A single tryptophan sits in this plasmid stabilization protein from the Microgenomates group, on a strand near the end of the chain. It borders a site formed by the protein's first strand and the lysine-rich helix that follows, and our binder is a nanobody modelled against that surface.

Target: MHKILIGKKAVKFLSKLDPKSYRIVSDAINKLAYLQTLKNLDIKALKGKFENMVRLRVGSRRILFTVDELKKEIKIWIIEDRGDVY

Starting nanobody: QVQLQESGGGLVQAGGSLTLSCAVSGLADEIVTTGWFRQAPGKEREFVAAITVFDVIKYYTDSVKGRFTISRDNAKNTVFLQMNSLKPEDTAVYYCAANVWSHVNTPHDYRRWDYWGQGTQVTVSS

Folding the sequences together gives this model.
């Protein structure tokens, strides 16, 4: 089980979600703790200057995070509407 | 530097209430989560409750759910712990703690918290 860390920008985004959207996004975040069950999640590694950044799509939104396998940590840096930023 | 200062501790009768405050100062803009731990004599620090900035995520240990409420003053970097229906087993030194990340699934591990206050004594008499 990976430790899930959420940064300030991502927490701010979560604070603006309606209750239904919050539940959907938070459920997806909790699934990241169990990486071996990720086959039902829309995950893609990003390239270029976002080295080691991974994208998870959740409906109309995406979650940008990094994985540290040595520490078993997932840091969620950004949650945003799709099409705005990587 | 981040500095945490607790207040509001004291002696209270079982069934009574207390409100603890934690003022966060210094480089407080870096803080994402503020919370409370407690330590009874001879025991390890135990997680009590935590709240993130923007009041998005609140955590409670099971033994305080329904009795304790954590809140923030949005205009100030101050976090409150309202403790109702106090029991003798709530007697402890209560510590304010803060993190630069929200530790969604491991808030209970006191070794992973970045900053600590000096503690305030809460004593609940039977």
């Amino acid at each position: 089980m990976h430790k899930i860390l959420i940064g300030k920008k991502a927490v701010k985004f979560l604070s603006k979600l309606d209750p239904k959207s919050y539940r959907i996004v938070s459920d997806a975040i909790n699934k990241l703790a169990y990486l071996q069950t990720l086959k039902n999640l829309d995950i893609k590694a990003l390239k270029g200057k976002f080295e080691n950044m991974v994208r998870l799509r959740v409906g109309s939104r995406r979650i940008l995070f990094t994985v540290d396998e040595l520490k078993k940590e997932i840091k969620i840096w950004i949650i945003e509407d799709r099409g705005d930023v990587y | 530097q981040v500095q945490l200062q607790e207040s509001g501790g004291g002696l209270v009768q079982a069934g009574g209430s207390l409100t603890l405050s934690c003022a966060v100062s210094g480089l407080a803009d870096e803080i994402v989560t503020t919370g409370w731990f407690r330590q009874a004599p001879g025991k390890e620090r135990e997680f009590v409750a935590a709240i993130t900035v923007f009041d998005v995520i609140k955590y409670y240990t099971d033994s305080v759910k329904g009795r304790f409420t954590i809140s923030r003053d949005n205009a100030k970097n101050t976090v409150f712990l309202q403790m109702n229906s106090l029991k003798p087993e709530d007697t402890a030194v209560y510590y304010c703690a803060a993190n630069v990340w929200s530790h969604v699934n491991t808030p209970h591990d006191y070794r992973r918290w970045d900053y600590w206050g000096q503690g305030t004594q809460v004593t609940v008499s039977s």

Every structure and binding effect here is computed, not observed. Numbering runs sequentially along each chain, with no antibody scheme.

The nanobody's CDR3 lies along the target's first strand, making backbone hydrogen bonds to I4 and I6, while CDR1 and CDR2 meet the helix from K8 to S15. Each mutant is compared with the parent, the best design up to that point.

When I57A+S102T is introduced, predicted binding weakens. In CDR2, I57 only grazed the target's Y22, and alanine makes no lasting contact. In CDR3, T102 keeps the backbone bond to target I6 and adds packing there, but the binder's V56 loses target L14. Thinner CDR2 packing may outweigh the gain.

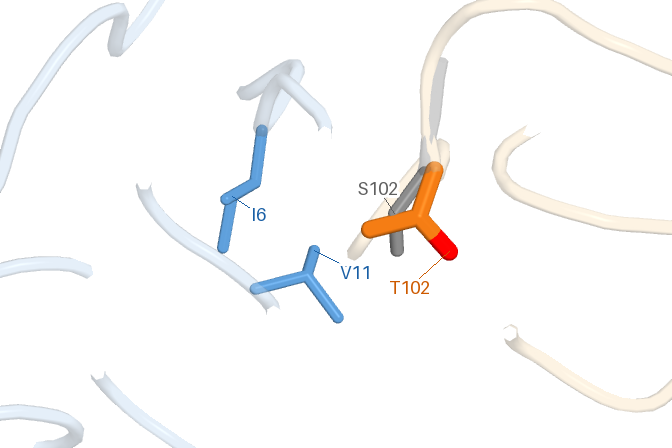
S102T beside target I6 and V11, with the old side chain gray, the new one orange and target residues blue. Throughout, dashed lines are the polar contacts of just the one model drawn; the discussion ignores those that don't recur across predictions.

A flag on I57Y+W101N: a large predicted affinity loss, with no reliable pose. CDR3's W101 had spread across target L5, I6, G7, K75 and W77. A small polar asparagine is unlikely to cover that surface, though the tyrosine could share the blame.

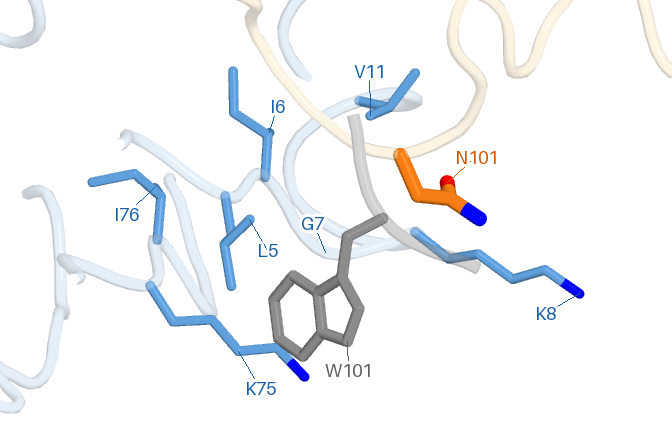
W101N with target L5, I6, G7, K75 and their neighbors.

Think of S102V+H103I as neutral for predicted binding. V102 keeps its backbone bond and adds contact with target I6 and V11, while I103 rests on target L5 as histidine did. Elsewhere, the binder's V56 loses L14 and its N105 stops packing against I4, so gains and losses may cancel.

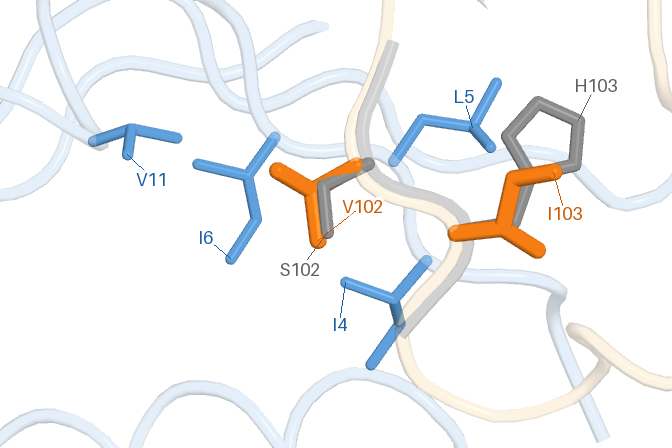
S102V+H103I with target I4, L5, I6 and V11.

Let's talk about D29V+V32R. It badly hurts predicted binding, and no dependable pose emerges. Both CDR1 residues met target K8, D29 through a backbone hydrogen bond and V32 through packing. Removing an acid and adding an arginine beside a lysine plausibly causes repulsion or crowding.

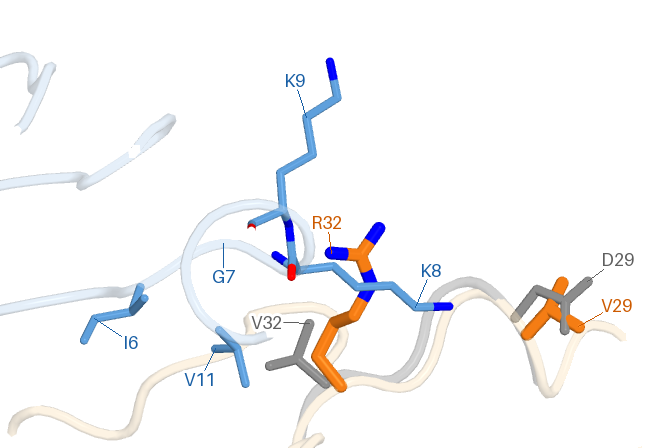
D29V+V32R laid onto the parent's pose, near target G7, K8, K9 and V11.

If V53M+V104L is applied, predicted binding stays about flat. In CDR2, M53 settles against target K8, which V53 only brushed, but neighboring F54 loses that contact. In CDR3, L104 keeps valine's hold on target I4 and I6 and also reaches I29, without a net benefit for the pair.

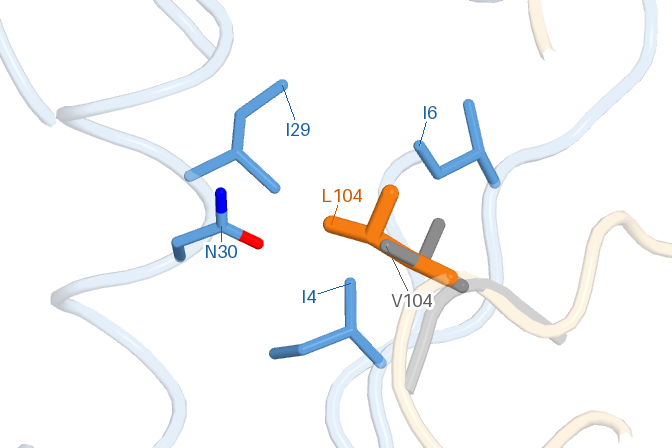
V104L with target I4, I6, I29 and N30.

With V56W+W101Y, modelled binding is greatly weakened and the pose becomes uncertain. The binder's V56 was nestled among target V11, L14, S15 and Y22, where tryptophan may be too bulky. Tyrosine at 101 is still aromatic but offers a smaller face than the original.

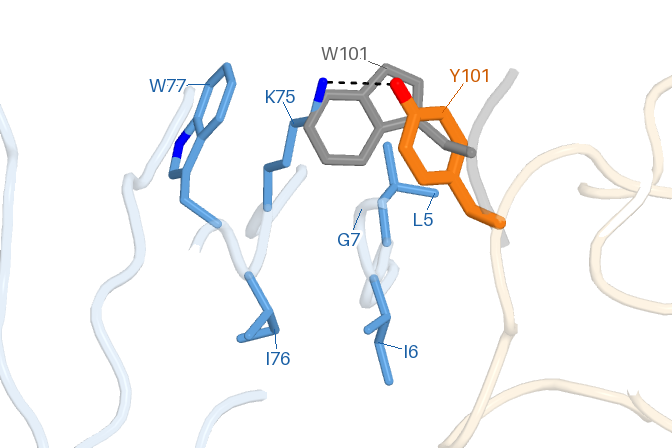
W101Y with target L5, I6, G7, K75 and W77.

V32Y+V56I draws a flag for a steep predicted drop in affinity, without a trustworthy pose. Both valines grow, one against target K8 and the other between the helix and target Y22. Either spot could be short of room.

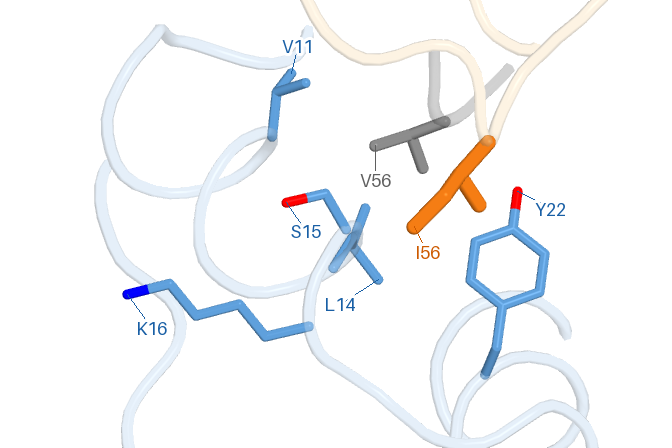
V56I with target V11, L14, S15 and Y22.

Think of V56H+W101N as a major downgrade in predicted binding, again with no settled pose. Polar side chains replace two hydrophobic ones that lay against the target's helix and strands. Both substitutions are plausible culprits.

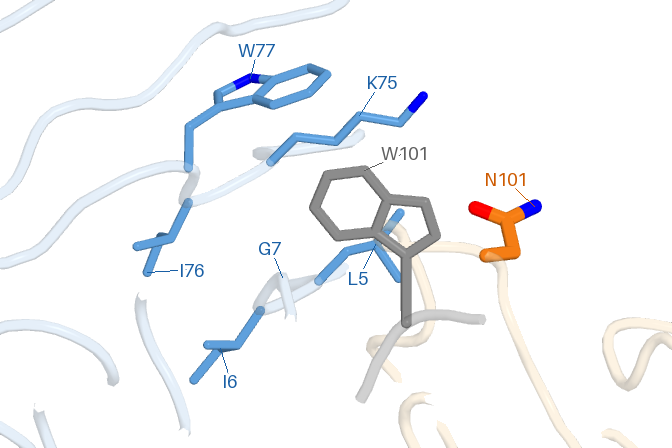
W101N laid onto the parent's pose, with target L5, I6, G7, K75 and W77.

Now for V32I. It severely hurts predicted binding, leaving no convincing pose. This mutation stands alone and adds just one carbon beside target K8, which suggests a tight fit at the interface or within the nanobody's own loops. Crowding would also fit the arginine and tyrosine results here.

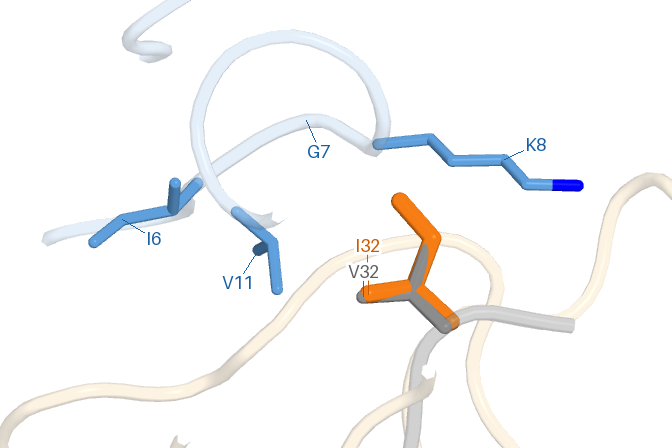
V32I with target I6, G7, K8 and V11.

Apply F54L+S102E and predicted binding falls sharply, with the pose unresolved. CDR2's F54 had lain along target K8, V11, K12 and S15, a stretch that leucine may cover less well. Glutamate at 102 also brings a charge next to the target's hydrophobic I6.

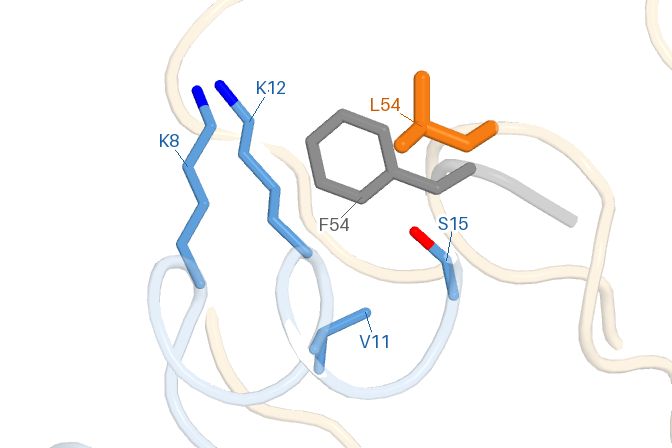
F54L with target K8, V11, K12 and S15.

When F54Y+I57F is introduced, predicted binding improves. Y54 keeps a ring against target V11, K12 and S15, though it lets go of K8. F57 presses on target I6 and L14, where isoleucine only skimmed Y22. That hydrophobic bridge between strand and helix is the likelier benefit, although the mutations aren't separated. This mutant becomes the parent.

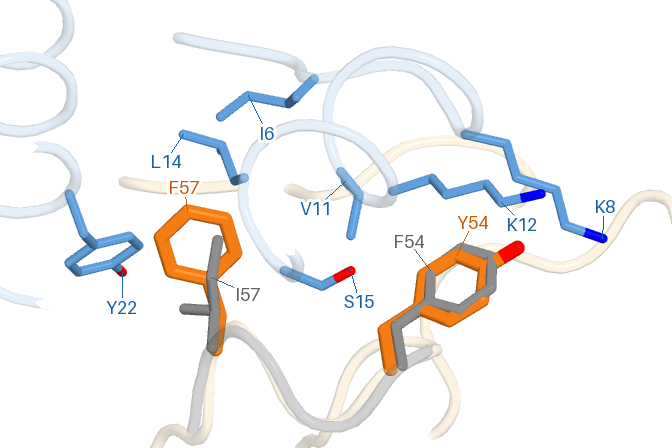
F54Y+I57F with target I6, V11, K12, L14, S15 and Y22.

A flag on S102Y: a predicted affinity gain. In this parent, serine already bonds to the backbone of target I6 and packs against it. Tyrosine does the same, while the binder's N105 loses its packing on I4, so the contacts don't explain the gain. Y102 is carried forward.

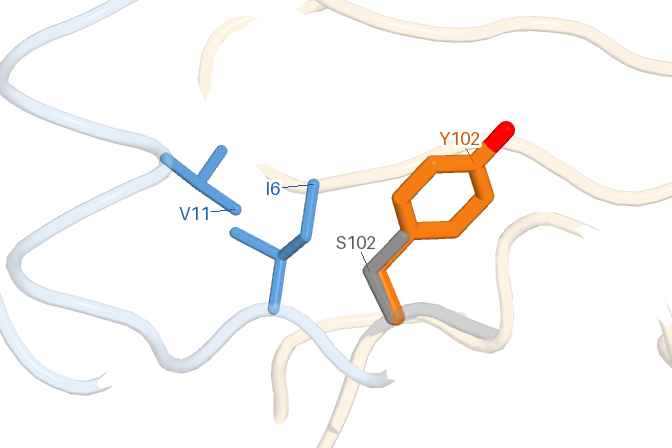
S102Y with target I6 and V11.

Think of Y102F+N105V as a big downgrade for computed binding. F102 preserves tyrosine's contacts with target I6. N105, however, had hydrogen-bonded to the backbone of target H2 and I4 and leaned on K3, and valine keeps none of this. The missing amide is the natural suspect.

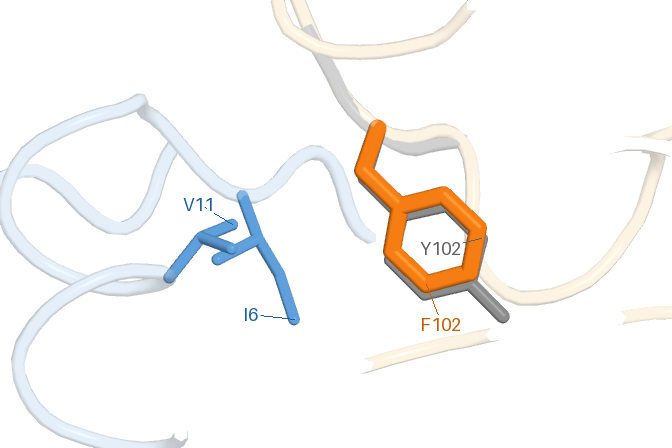
Y102F with target I6 and V11.

Let's look at Y54I+V104I. It greatly hurts predicted binding. Y54, which touches target K8 in this parent, gives way to an isoleucine that holds V11 and S15 but loses K8 and K12. CDR2 contacts shift around it, with T52 and F57 gaining target V11 and V56 losing it. I104 keeps valine's contacts, so the lost ring looks more responsible, though it isn't isolated.

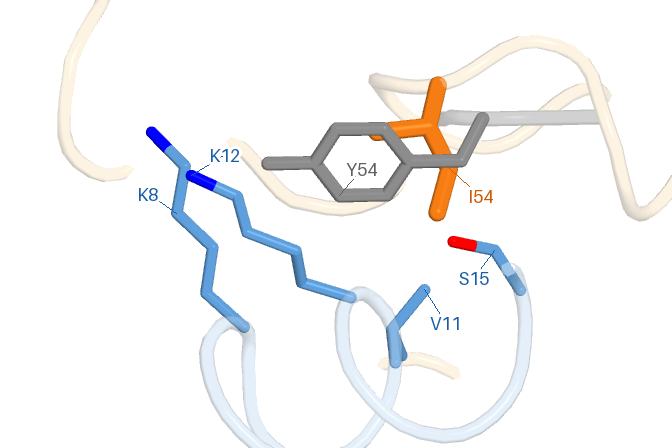
Y54I with target K8, V11, K12 and S15.

If W101I+R112Y is applied, predicted binding goes far down. I101 retains most of tryptophan's partners but no longer reaches the target's W77. Y112, also in CDR3, still touches target K3 but cannot make arginine's salt bridge with E73. Either loss could matter.

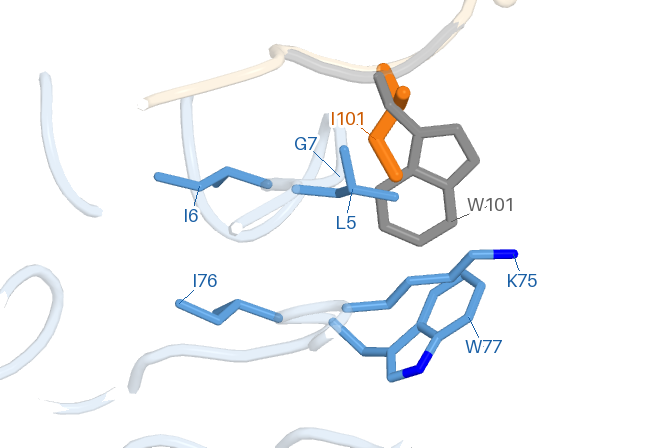
W101I with target L5, I6, G7, K75 and W77.

Introducing Y102M+V104G weakens modelled binding. M102 holds target I6 and adds V11, and there is some reshuffling along the helix. G104 keeps the backbone bond to target I4 but has no side chain to pack against I4 and I6. It probably leaves a gap and a floppier loop.

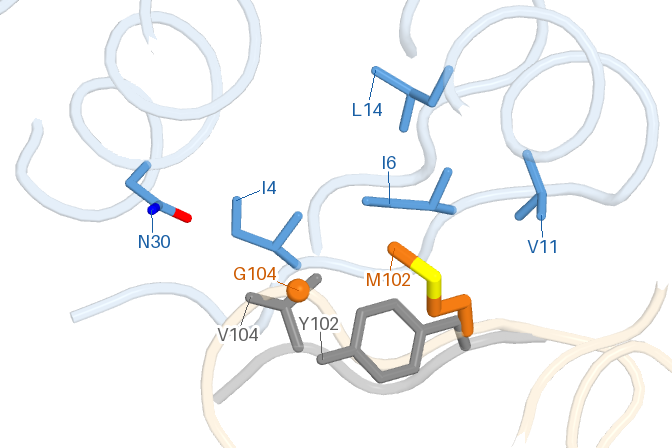
Y102M+V104G with target I4, I6, V11, L14 and N30.

T106Y is flagged as making little predicted difference to affinity. This CDR3 tyrosine keeps threonine's contact with target K3 and extends to M1, while the binder's V56 picks up L14. The salt bridge from binder R112 to target E73 disappears, perhaps offsetting the extra packing.

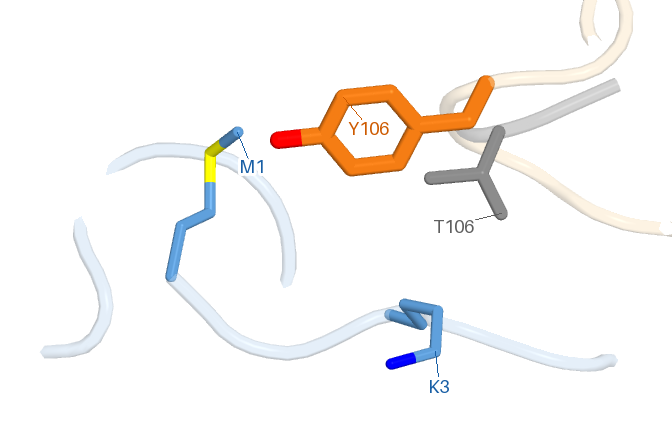
T106Y with target M1 and K3.

Think of Y102V+V104L as an upgrade to predicted binding. Both residues keep their backbone bonds and their packing partners, target I6 for V102 and I4 and I6 for L104, while the binder's Y54 loses K8. The contacts offer no clear reason, though leucine may fill the space better. Each residue appeared earlier in a neutral mutant, so context seems to matter. This pair joins the parent.

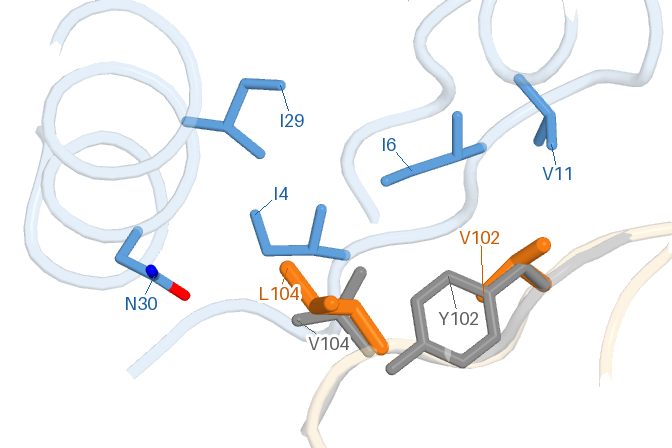
Y102V+V104L with target I4, I6, V11, I29 and N30.

Let's talk about F57E+L104I. It hurts predicted binding a great deal. E57 trades the ring's packing on target I6 and L14 for a hydrogen bond to Y22, probably a poor exchange beside a hydrophobic patch. I104 keeps leucine's contacts, but the binder's V102 stops packing on I6 and its N105 on K3.

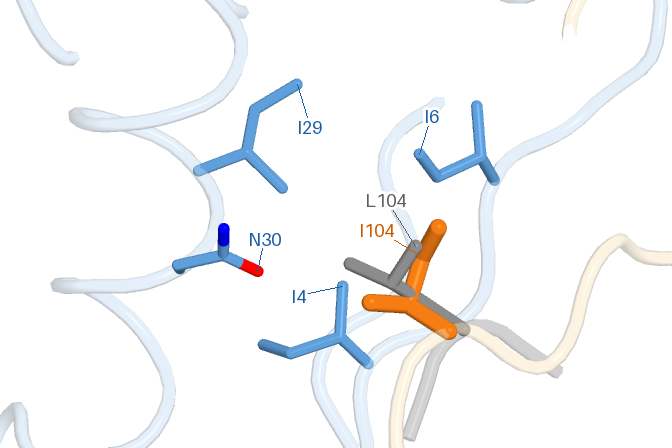
L104I with target I4, I6, I29 and N30.

The best design overall is the Y102V+V104L mutant, which differs from the starting nanobody by F54Y+I57F+S102V+V104L. It is predicted to bind far better than the start, and its interface is modelled with confidence.

Final nanobody: QVQLQESGGGLVQAGGSLTLSCAVSGLADEIVTTGWFRQAPGKEREFVAAITVYDVFKYYTDSVKGRFTISRDNAKNTVFLQMNSLKPEDTAVYYCAANVWVHLNTPHDYRRWDYWGQGTQVTVSS

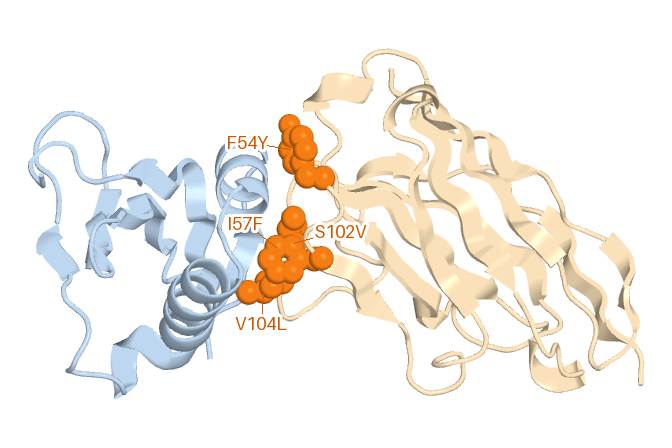
The final complex, with the target pale blue, the binder pale orange and side chains that differ from the start as orange spheres.

So what does this target want? Along its first strand, the predictions favor backbone pairing from binder positions 102 and 104, with valine and leucine the best combination tried against target I6 and I4. Position 102 accepts varied uncharged side chains, while 104 seems to need hydrophobic bulk. They also favor tryptophan at 101, reaching to target W77, and asparagine at 105, bonding to the target's backbone. Arginine at 112 supplies a salt bridge to target E73, and positions 103 and 106 look more forgiving.

On the helix, the predictions favor an aromatic ring at binder position 54, phenylalanine at 57 against target I6 and L14, and small valines at 32 and 56, with D29 retained beside target K8. They argue against enlarging those valines, shrinking W101, giving up the ring at 54 or the amide at 105, and putting acids at 57 or 102. Most of these warnings come from paired mutations, and only the one at 32 rests on a mutation tested alone.